Antibody substitutions against the 16S rRNA methyltransferase RsmD

Target, Bacteroidota 16S rRNA (guanine(966)-N(2))-methyltransferase RsmD, possibly a single domain: MRIIGGKFGRRRFNPPANNWPTRPTTDYAKEALYNILQNRIDFEETKMLDLFGGTGNHCYEFVSRGSTDVTYVDSFGKCIAFVRKTAKELDVENNLTVLKSDVFRFIKSADEQYDFIFADPPYHLKTLNQLPDLILDNGLLATDGILVIEHDQQNSFEEHKRFVDVRKYGGCIFSFFE

Starting antibody Fv: VH: QVQLQQSGPGLVKPSGTLSLTCAVSGASISDDYWWSWVRQSPGRGLEWIGGIYGAENTIYSPSLKSRVTMSVDQPKNQFSLHLTSVTAADTAVYYCARRIKGDNYWGQGTLVTVSS VL: DIQLTQSPSSLSVSVGDRVTITCRASQAVYIYLAWYQQKPGKAPKLLLYATSNLQSGVPSRFSGSGSGTDFTLTISSLQPEDFATYYCQHPSLYPFFGGGTKVEIK

The site on the target spanned strand residues Thr71 and Thr97 to Ser101, helical residues including Arg84, Arg105 and Ser109, and loops bearing Ala110 to Gln113 and Gly139. Antibody residues carry HC (heavy chain) or LC (light chain), numbered sequentially along each chain, and residues without a prefix are the target's. All structures and binding outcomes here were computed, and none was measured.

At the start, HC Asp32, HC Glu56 and HC Arg99 formed salt bridges with Arg105, Lys100 and Asp111, respectively. The light chain covered Asp111 to Gln113 and reached the strands. Each round was compared with the template, the best design up to that point.

Round 1 tried HC Asn57→Glu, which ranked far worse. In CDR-H2, the asparagine had hydrogen-bonded to Arg84 and the Lys100 backbone while resting against Leu99 and Lys100. The variant could not be placed reliably. An acid might seem suited to these basic neighbors, but glutamate is longer and lacks the amide's hydrogen-bond donor.

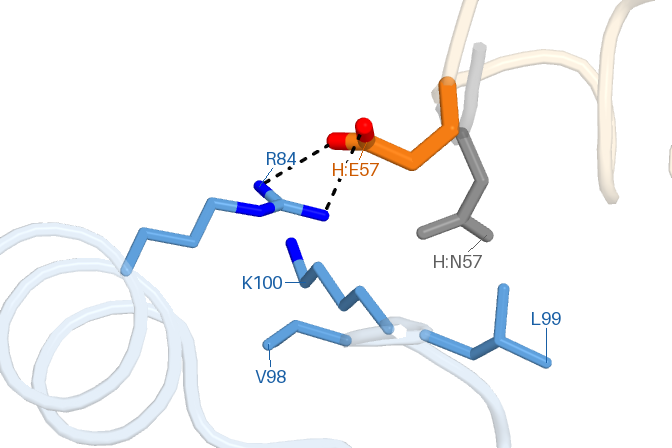
HC Asn57→Glu near Arg84, Leu99 and Lys100, with the old side chain gray, the new one orange and target residues blue. These views use one predicted model apiece and draw its polar contacts as dashes; only those that persist from model to model count as bonds in the text.

In round 2, HC Asn57→Thr also brought a large predicted loss, again without a dependable binding arrangement. Threonine is neutral and polar, but its short, branched side chain probably could not span Arg84 and the Lys100 backbone as the amide had.

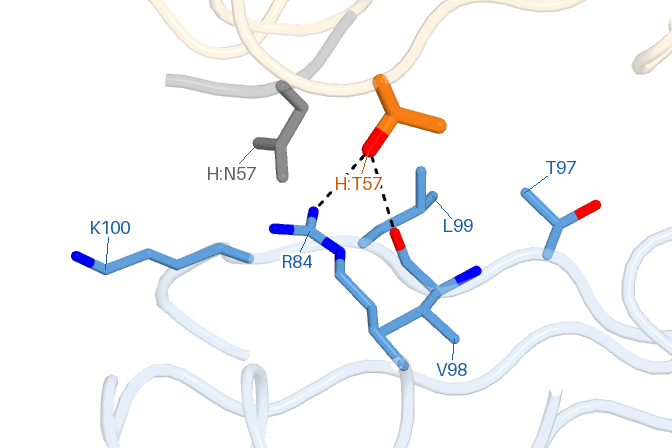
HC Asn57→Thr beside Arg84 and Thr97 to Lys100.

Round 3 combined HC Ile100→Leu with LC Tyr32→Trp, and the pair ranked better. In CDR-H3, leucine settled against Ser109, which isoleucine had only grazed. In CDR-L1, tryptophan kept the tyrosine's contact with Asp111 and Glu112 and exchanged Gln113 for Gly139, hydrogen-bonding to its backbone, as an indole NH can. The LC Tyr30 backbone gained a hydrogen bond to Gln113, while HC Lys101 stopped resting on Asp111. Neither substitution could be credited alone, and both entered the template.

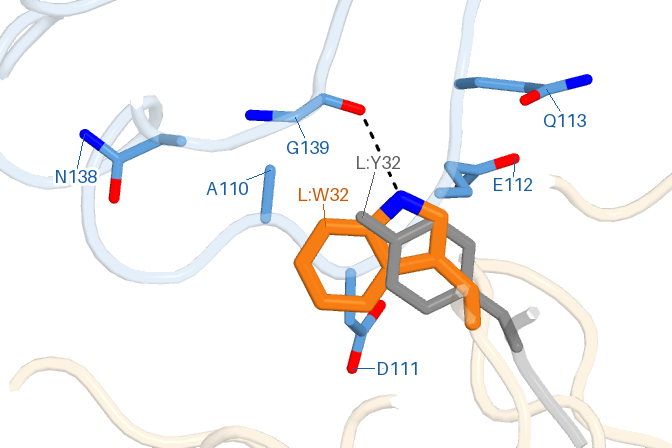
LC Tyr32→Trp with Asp111, Glu112, Gln113 and Gly139.

LC Pro91→Val, in round 4, was predicted to bind much more weakly. Valine lay against Asp111 just as proline had, but LC Tyr30 and LC Trp32 lost their hydrogen bonds to Gln113 and Gly139, despite new contacts with Ala142 and Glu112. The proline ring may have held CDR-L3 in a shape that supported neighboring CDR-L1.

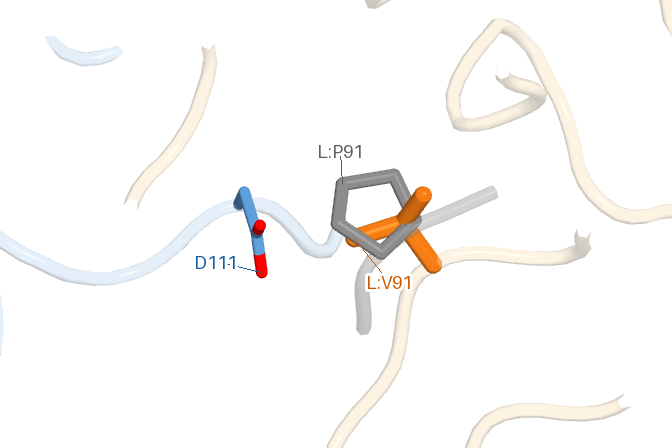
LC Pro91→Val next to Asp111.

Round 5 introduced LC Ser92→Pro and gave a predicted loss. Both residues touched Glu112, and HC Lys101 regained contact with Asp111, but the same CDR-L1 hydrogen bonds disappeared. Proline restricts the backbone and removes its NH, which may have suited this part of CDR-L3 poorly.

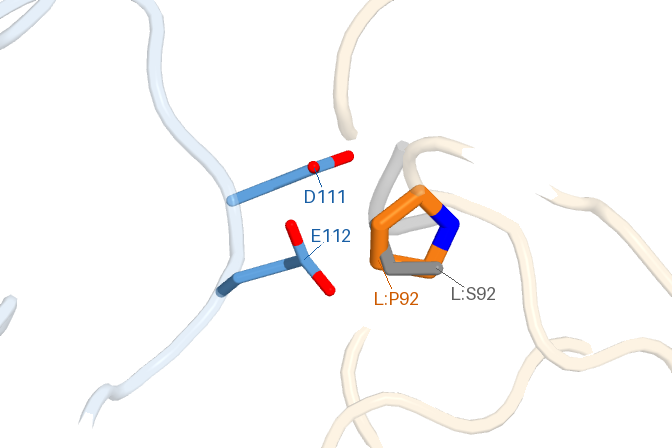
LC Ser92→Pro beside Asp111 and Glu112.

Round 6 paired HC Asp32→Lys with LC Leu93→Asp and ranked far worse. The aspartate in CDR-H1 had been salt-bridged to Arg105, and the leucine in CDR-L3 had covered Thr71 and Leu99, its backbone bonded to Glu112. The antibody now sat differently, with the lysine skimming Gly6 and Arg65 and the new aspartate hydrogen-bonded to Asn39. Charge repulsion and lost hydrophobic contact were both plausible causes.

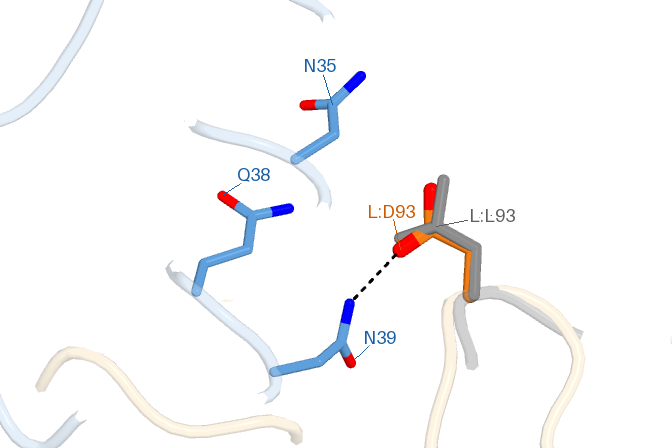
LC Leu93→Asp near Asn35, Gln38 and Asn39, with the old binder laid onto the new pose.

With LC Trp32→Asn in round 7, predicted binding weakened. The small amide only brushed Asp111 to Gln113, where the indole had lain against the loop and bonded to Gly139. LC Tyr30 and LC Pro91 also lost contacts, and new heavy-chain contacts with Leu99, Phe106 and Ser109 did not compensate. This surface appeared to need a broad ring.

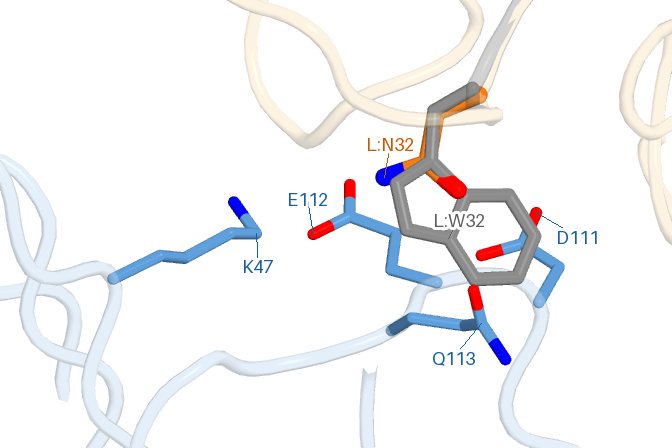
LC Trp32→Asn near Asp111 to Gln113, with the old binder laid onto the new pose.

Round 8 tested HC Asn57→Gly, which ranked far worse and yielded no trustworthy complex. Glycine had no side chain to reach Arg84 or the strand at Leu99 and Lys100. With longer, branched and absent side chains all faring badly, the asparagine's particular size and hydrogen bonding seemed to matter.

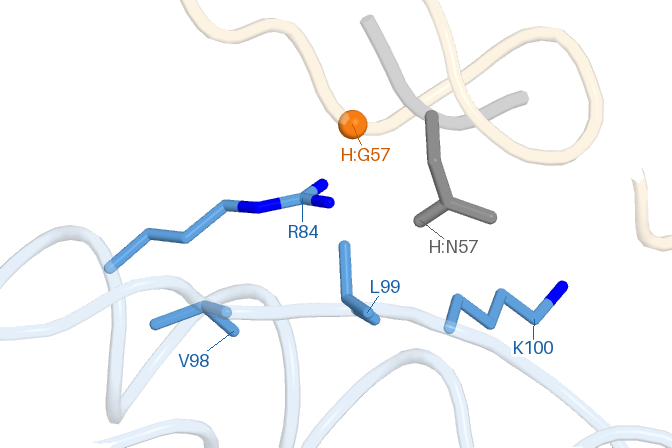
HC Asn57→Gly facing Arg84, Leu99 and Lys100.

A large predicted loss followed HC Leu100→Val in round 9. Valine gave up the contact with Ser109 and made only glancing contact with Asp111, and the CDR-L1 hydrogen bonds went too. Like the original isoleucine, valine branches close to the backbone, so leucine's more distant branch may have reached the helix better.

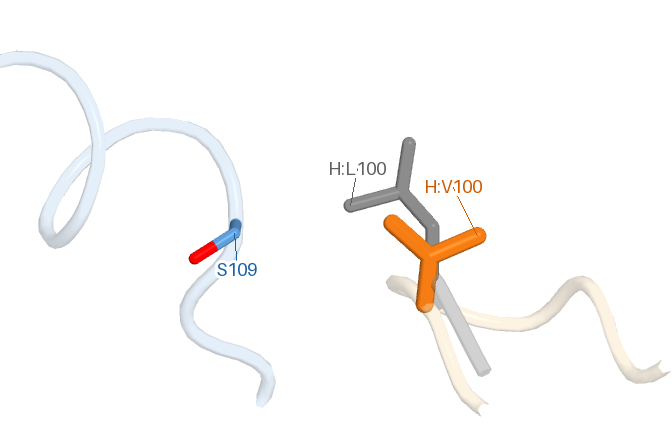
HC Leu100→Val next to Ser109.

In round 10, LC Trp32→Pro ranked far worse, and its position on the target was uncertain. Proline could offer neither the indole's broad face to Asp111 and Glu112 nor a donor to Gly139, and it may also have distorted CDR-L1.

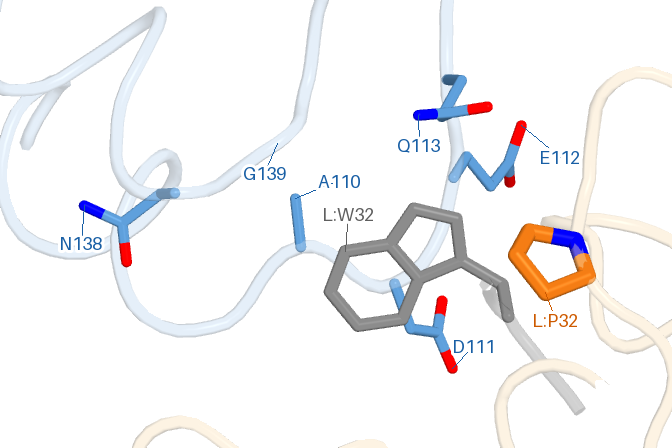
LC Trp32→Pro with Asp111, Glu112, Gln113 and Gly139.

HC Asp32→Asn, the substitution in round 11, was predicted to bind more weakly. Asparagine still lay against Arg105 but could not form the salt bridge, and a new contact between HC Trp34 and Leu99 did not make up for it. Because the two side chains are nearly the same shape, the result pointed to the negative charge.

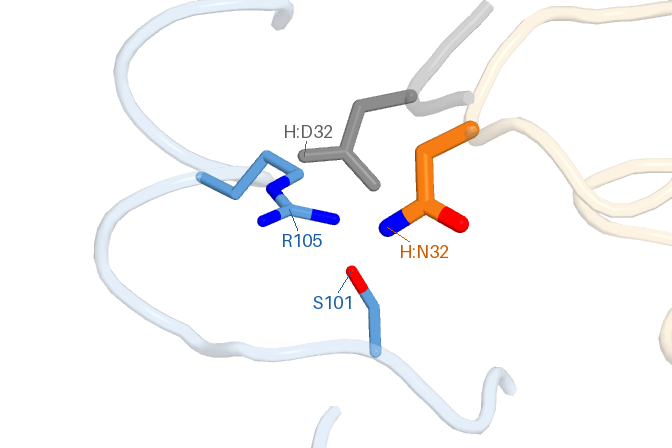
HC Asp32→Asn near Ser101 and Arg105.

Round 12 made HC Ile59→Gln and LC Ser92→Asp together, for a large predicted loss. The isoleucine in CDR-H2 had rested on Thr97 and the serine on Glu112, but no reliable arrangement emerged for the variant. Glutamine removed a nonpolar contact, and aspartate put an acid beside Asp111 and Glu112. Either could have been responsible.

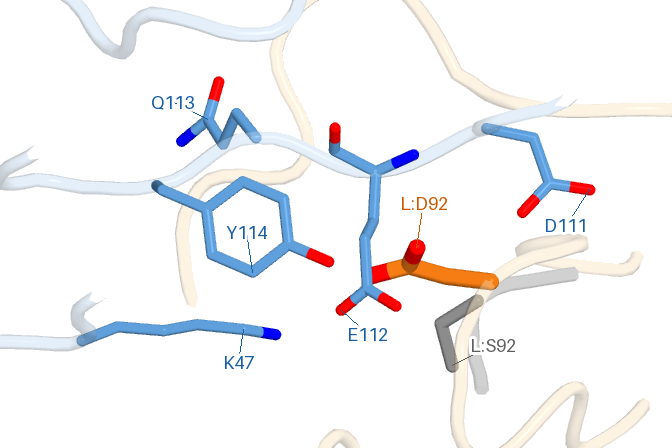
LC Ser92→Asp near Lys47, Asp111 and Glu112, with the variant laid onto the earlier design's pose.

Round 13 tried LC Leu93→Trp, and the design ranked far worse. Leucine had fitted against Thr71 and Leu99 with its backbone bonded to Glu112, whereas the variant found no convincing placement. Tryptophan is also hydrophobic, so its bulk was the likelier problem.

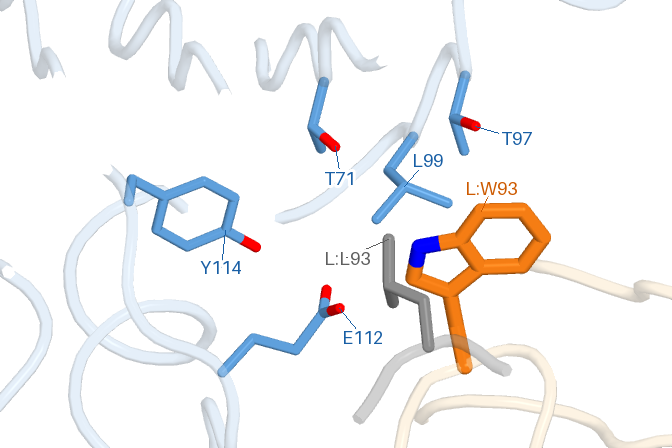
LC Leu93→Trp among Thr71, Thr97, Leu99 and Glu112.

LC Tyr94→Arg produced a predicted gain in round 14. This CDR-L3 tyrosine had hydrogen-bonded to Thr97 in the starting design but scarcely reached it in the template. Arginine restored the bond, perhaps through its long, flexible side chain. The CDR-L1 hydrogen bonds to Gln113 and Gly139 were lost here too, so their absence alone could not explain the earlier losses. The arginine joined the template.

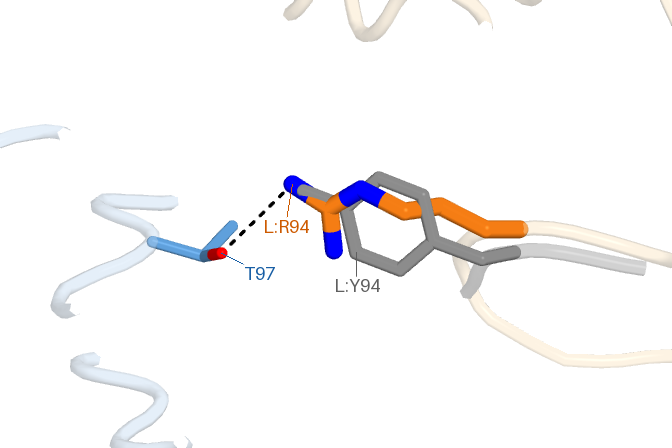
LC Tyr94→Arg beside Thr97.

In round 15, LC Tyr30→Lys with LC Ser92→Thr ranked far worse. The tyrosine had covered Gln113 and Gly139, while lysine formed a salt bridge with Asp115. Threonine only skimmed Lys47, Asp69 and Glu112, the last of which serine had touched fully. The antibody shifted, gaining some heavy-chain contacts but pulling LC Trp32 and LC Pro91 off Asp111. The new salt bridge apparently did not offset the disrupted loop contacts, though the two substitutions could not be separated.

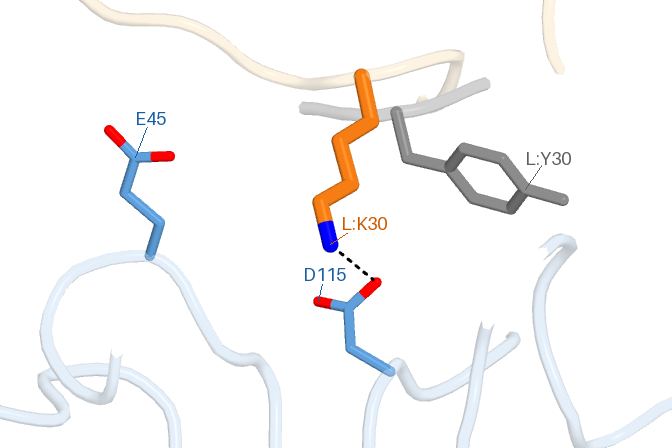
LC Tyr30→Lys near Glu45 and Asp115, with the old binder laid onto the new pose.

Round 16 tested LC Ser92→Gly, which was predicted to bind more tightly. In place of serine's contact with Glu112, the glycine backbone hydrogen-bonded to Asp111. HC Arg99 regained its salt bridge to Asp111, and HC Lys101 exchanged a hydrogen bond to the Ala110 backbone for bonds to the Lys108 backbone and Asn138. Glycine's small size and freedom probably let CDR-L3 approach the loop more closely, consistent with the loss seen for proline. This substitution was kept.

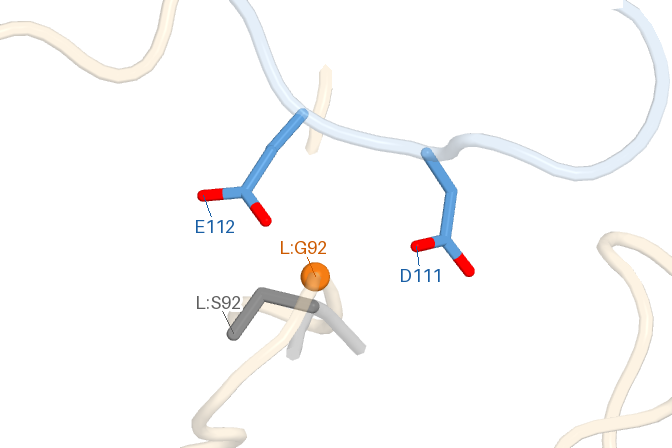
LC Ser92→Gly next to Asp111 and Glu112.

The best design overall carried HC Ile100→Leu, LC Tyr32→Trp, LC Ser92→Gly and LC Tyr94→Arg. It ranked far better than the start, and its predicted interface was confident, with LC Trp32 again bonded to the Gly139 backbone.

Final antibody Fv: VH: QVQLQQSGPGLVKPSGTLSLTCAVSGASISDDYWWSWVRQSPGRGLEWIGGIYGAENTIYSPSLKSRVTMSVDQPKNQFSLHLTSVTAADTAVYYCARRLKGDNYWGQGTLVTVSS VL: DIQLTQSPSSLSVSVGDRVTITCRASQAVYIWLAWYQQKPGKAPKLLLYATSNLQSGVPSRFSGSGSGTDFTLTISSLQPEDFATYYCQHPGLRPFFGGGTKVEIK

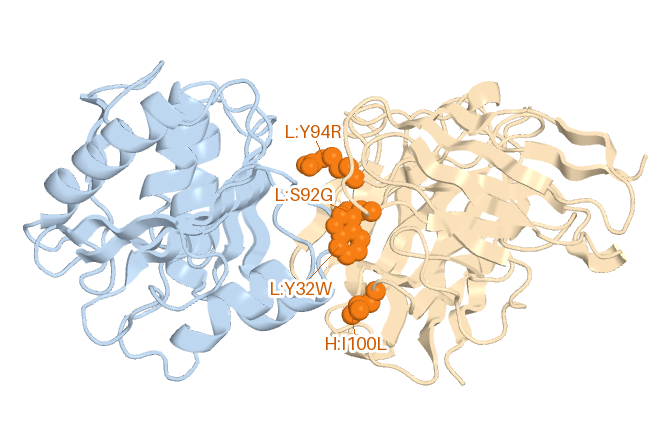
The whole final complex, with the target pale blue, the binder pale orange and side chains that differ from the start as orange spheres.

On the heavy chain, the predictions favored asparagine at HC 57 to link Arg84 with the Lys100 backbone, an acid at HC 32 facing Arg105, and leucine at HC 100 against Ser109. HC Tyr53, HC Glu56, HC Arg99 and HC Lys101 added polar contacts but were never varied. On the light chain, they favored a broad aromatic at LC 32 over Asp111, Glu112 and Gly139, with tyrosine retained at LC 30. In CDR-L3 they favored proline at LC 91, glycine at LC 92, a medium-sized hydrophobic side chain at LC 93 and arginine at LC 94 to reach Thr97.

The predictions disfavored every replacement tried at HC 57, loss of charge at HC 32, valine at HC 100 or LC 91, small residues at LC 32, proline at LC 92 and extra bulk at LC 93. Acids at LC 92 and LC 93 also looked unpromising, although each was tested only alongside another substitution.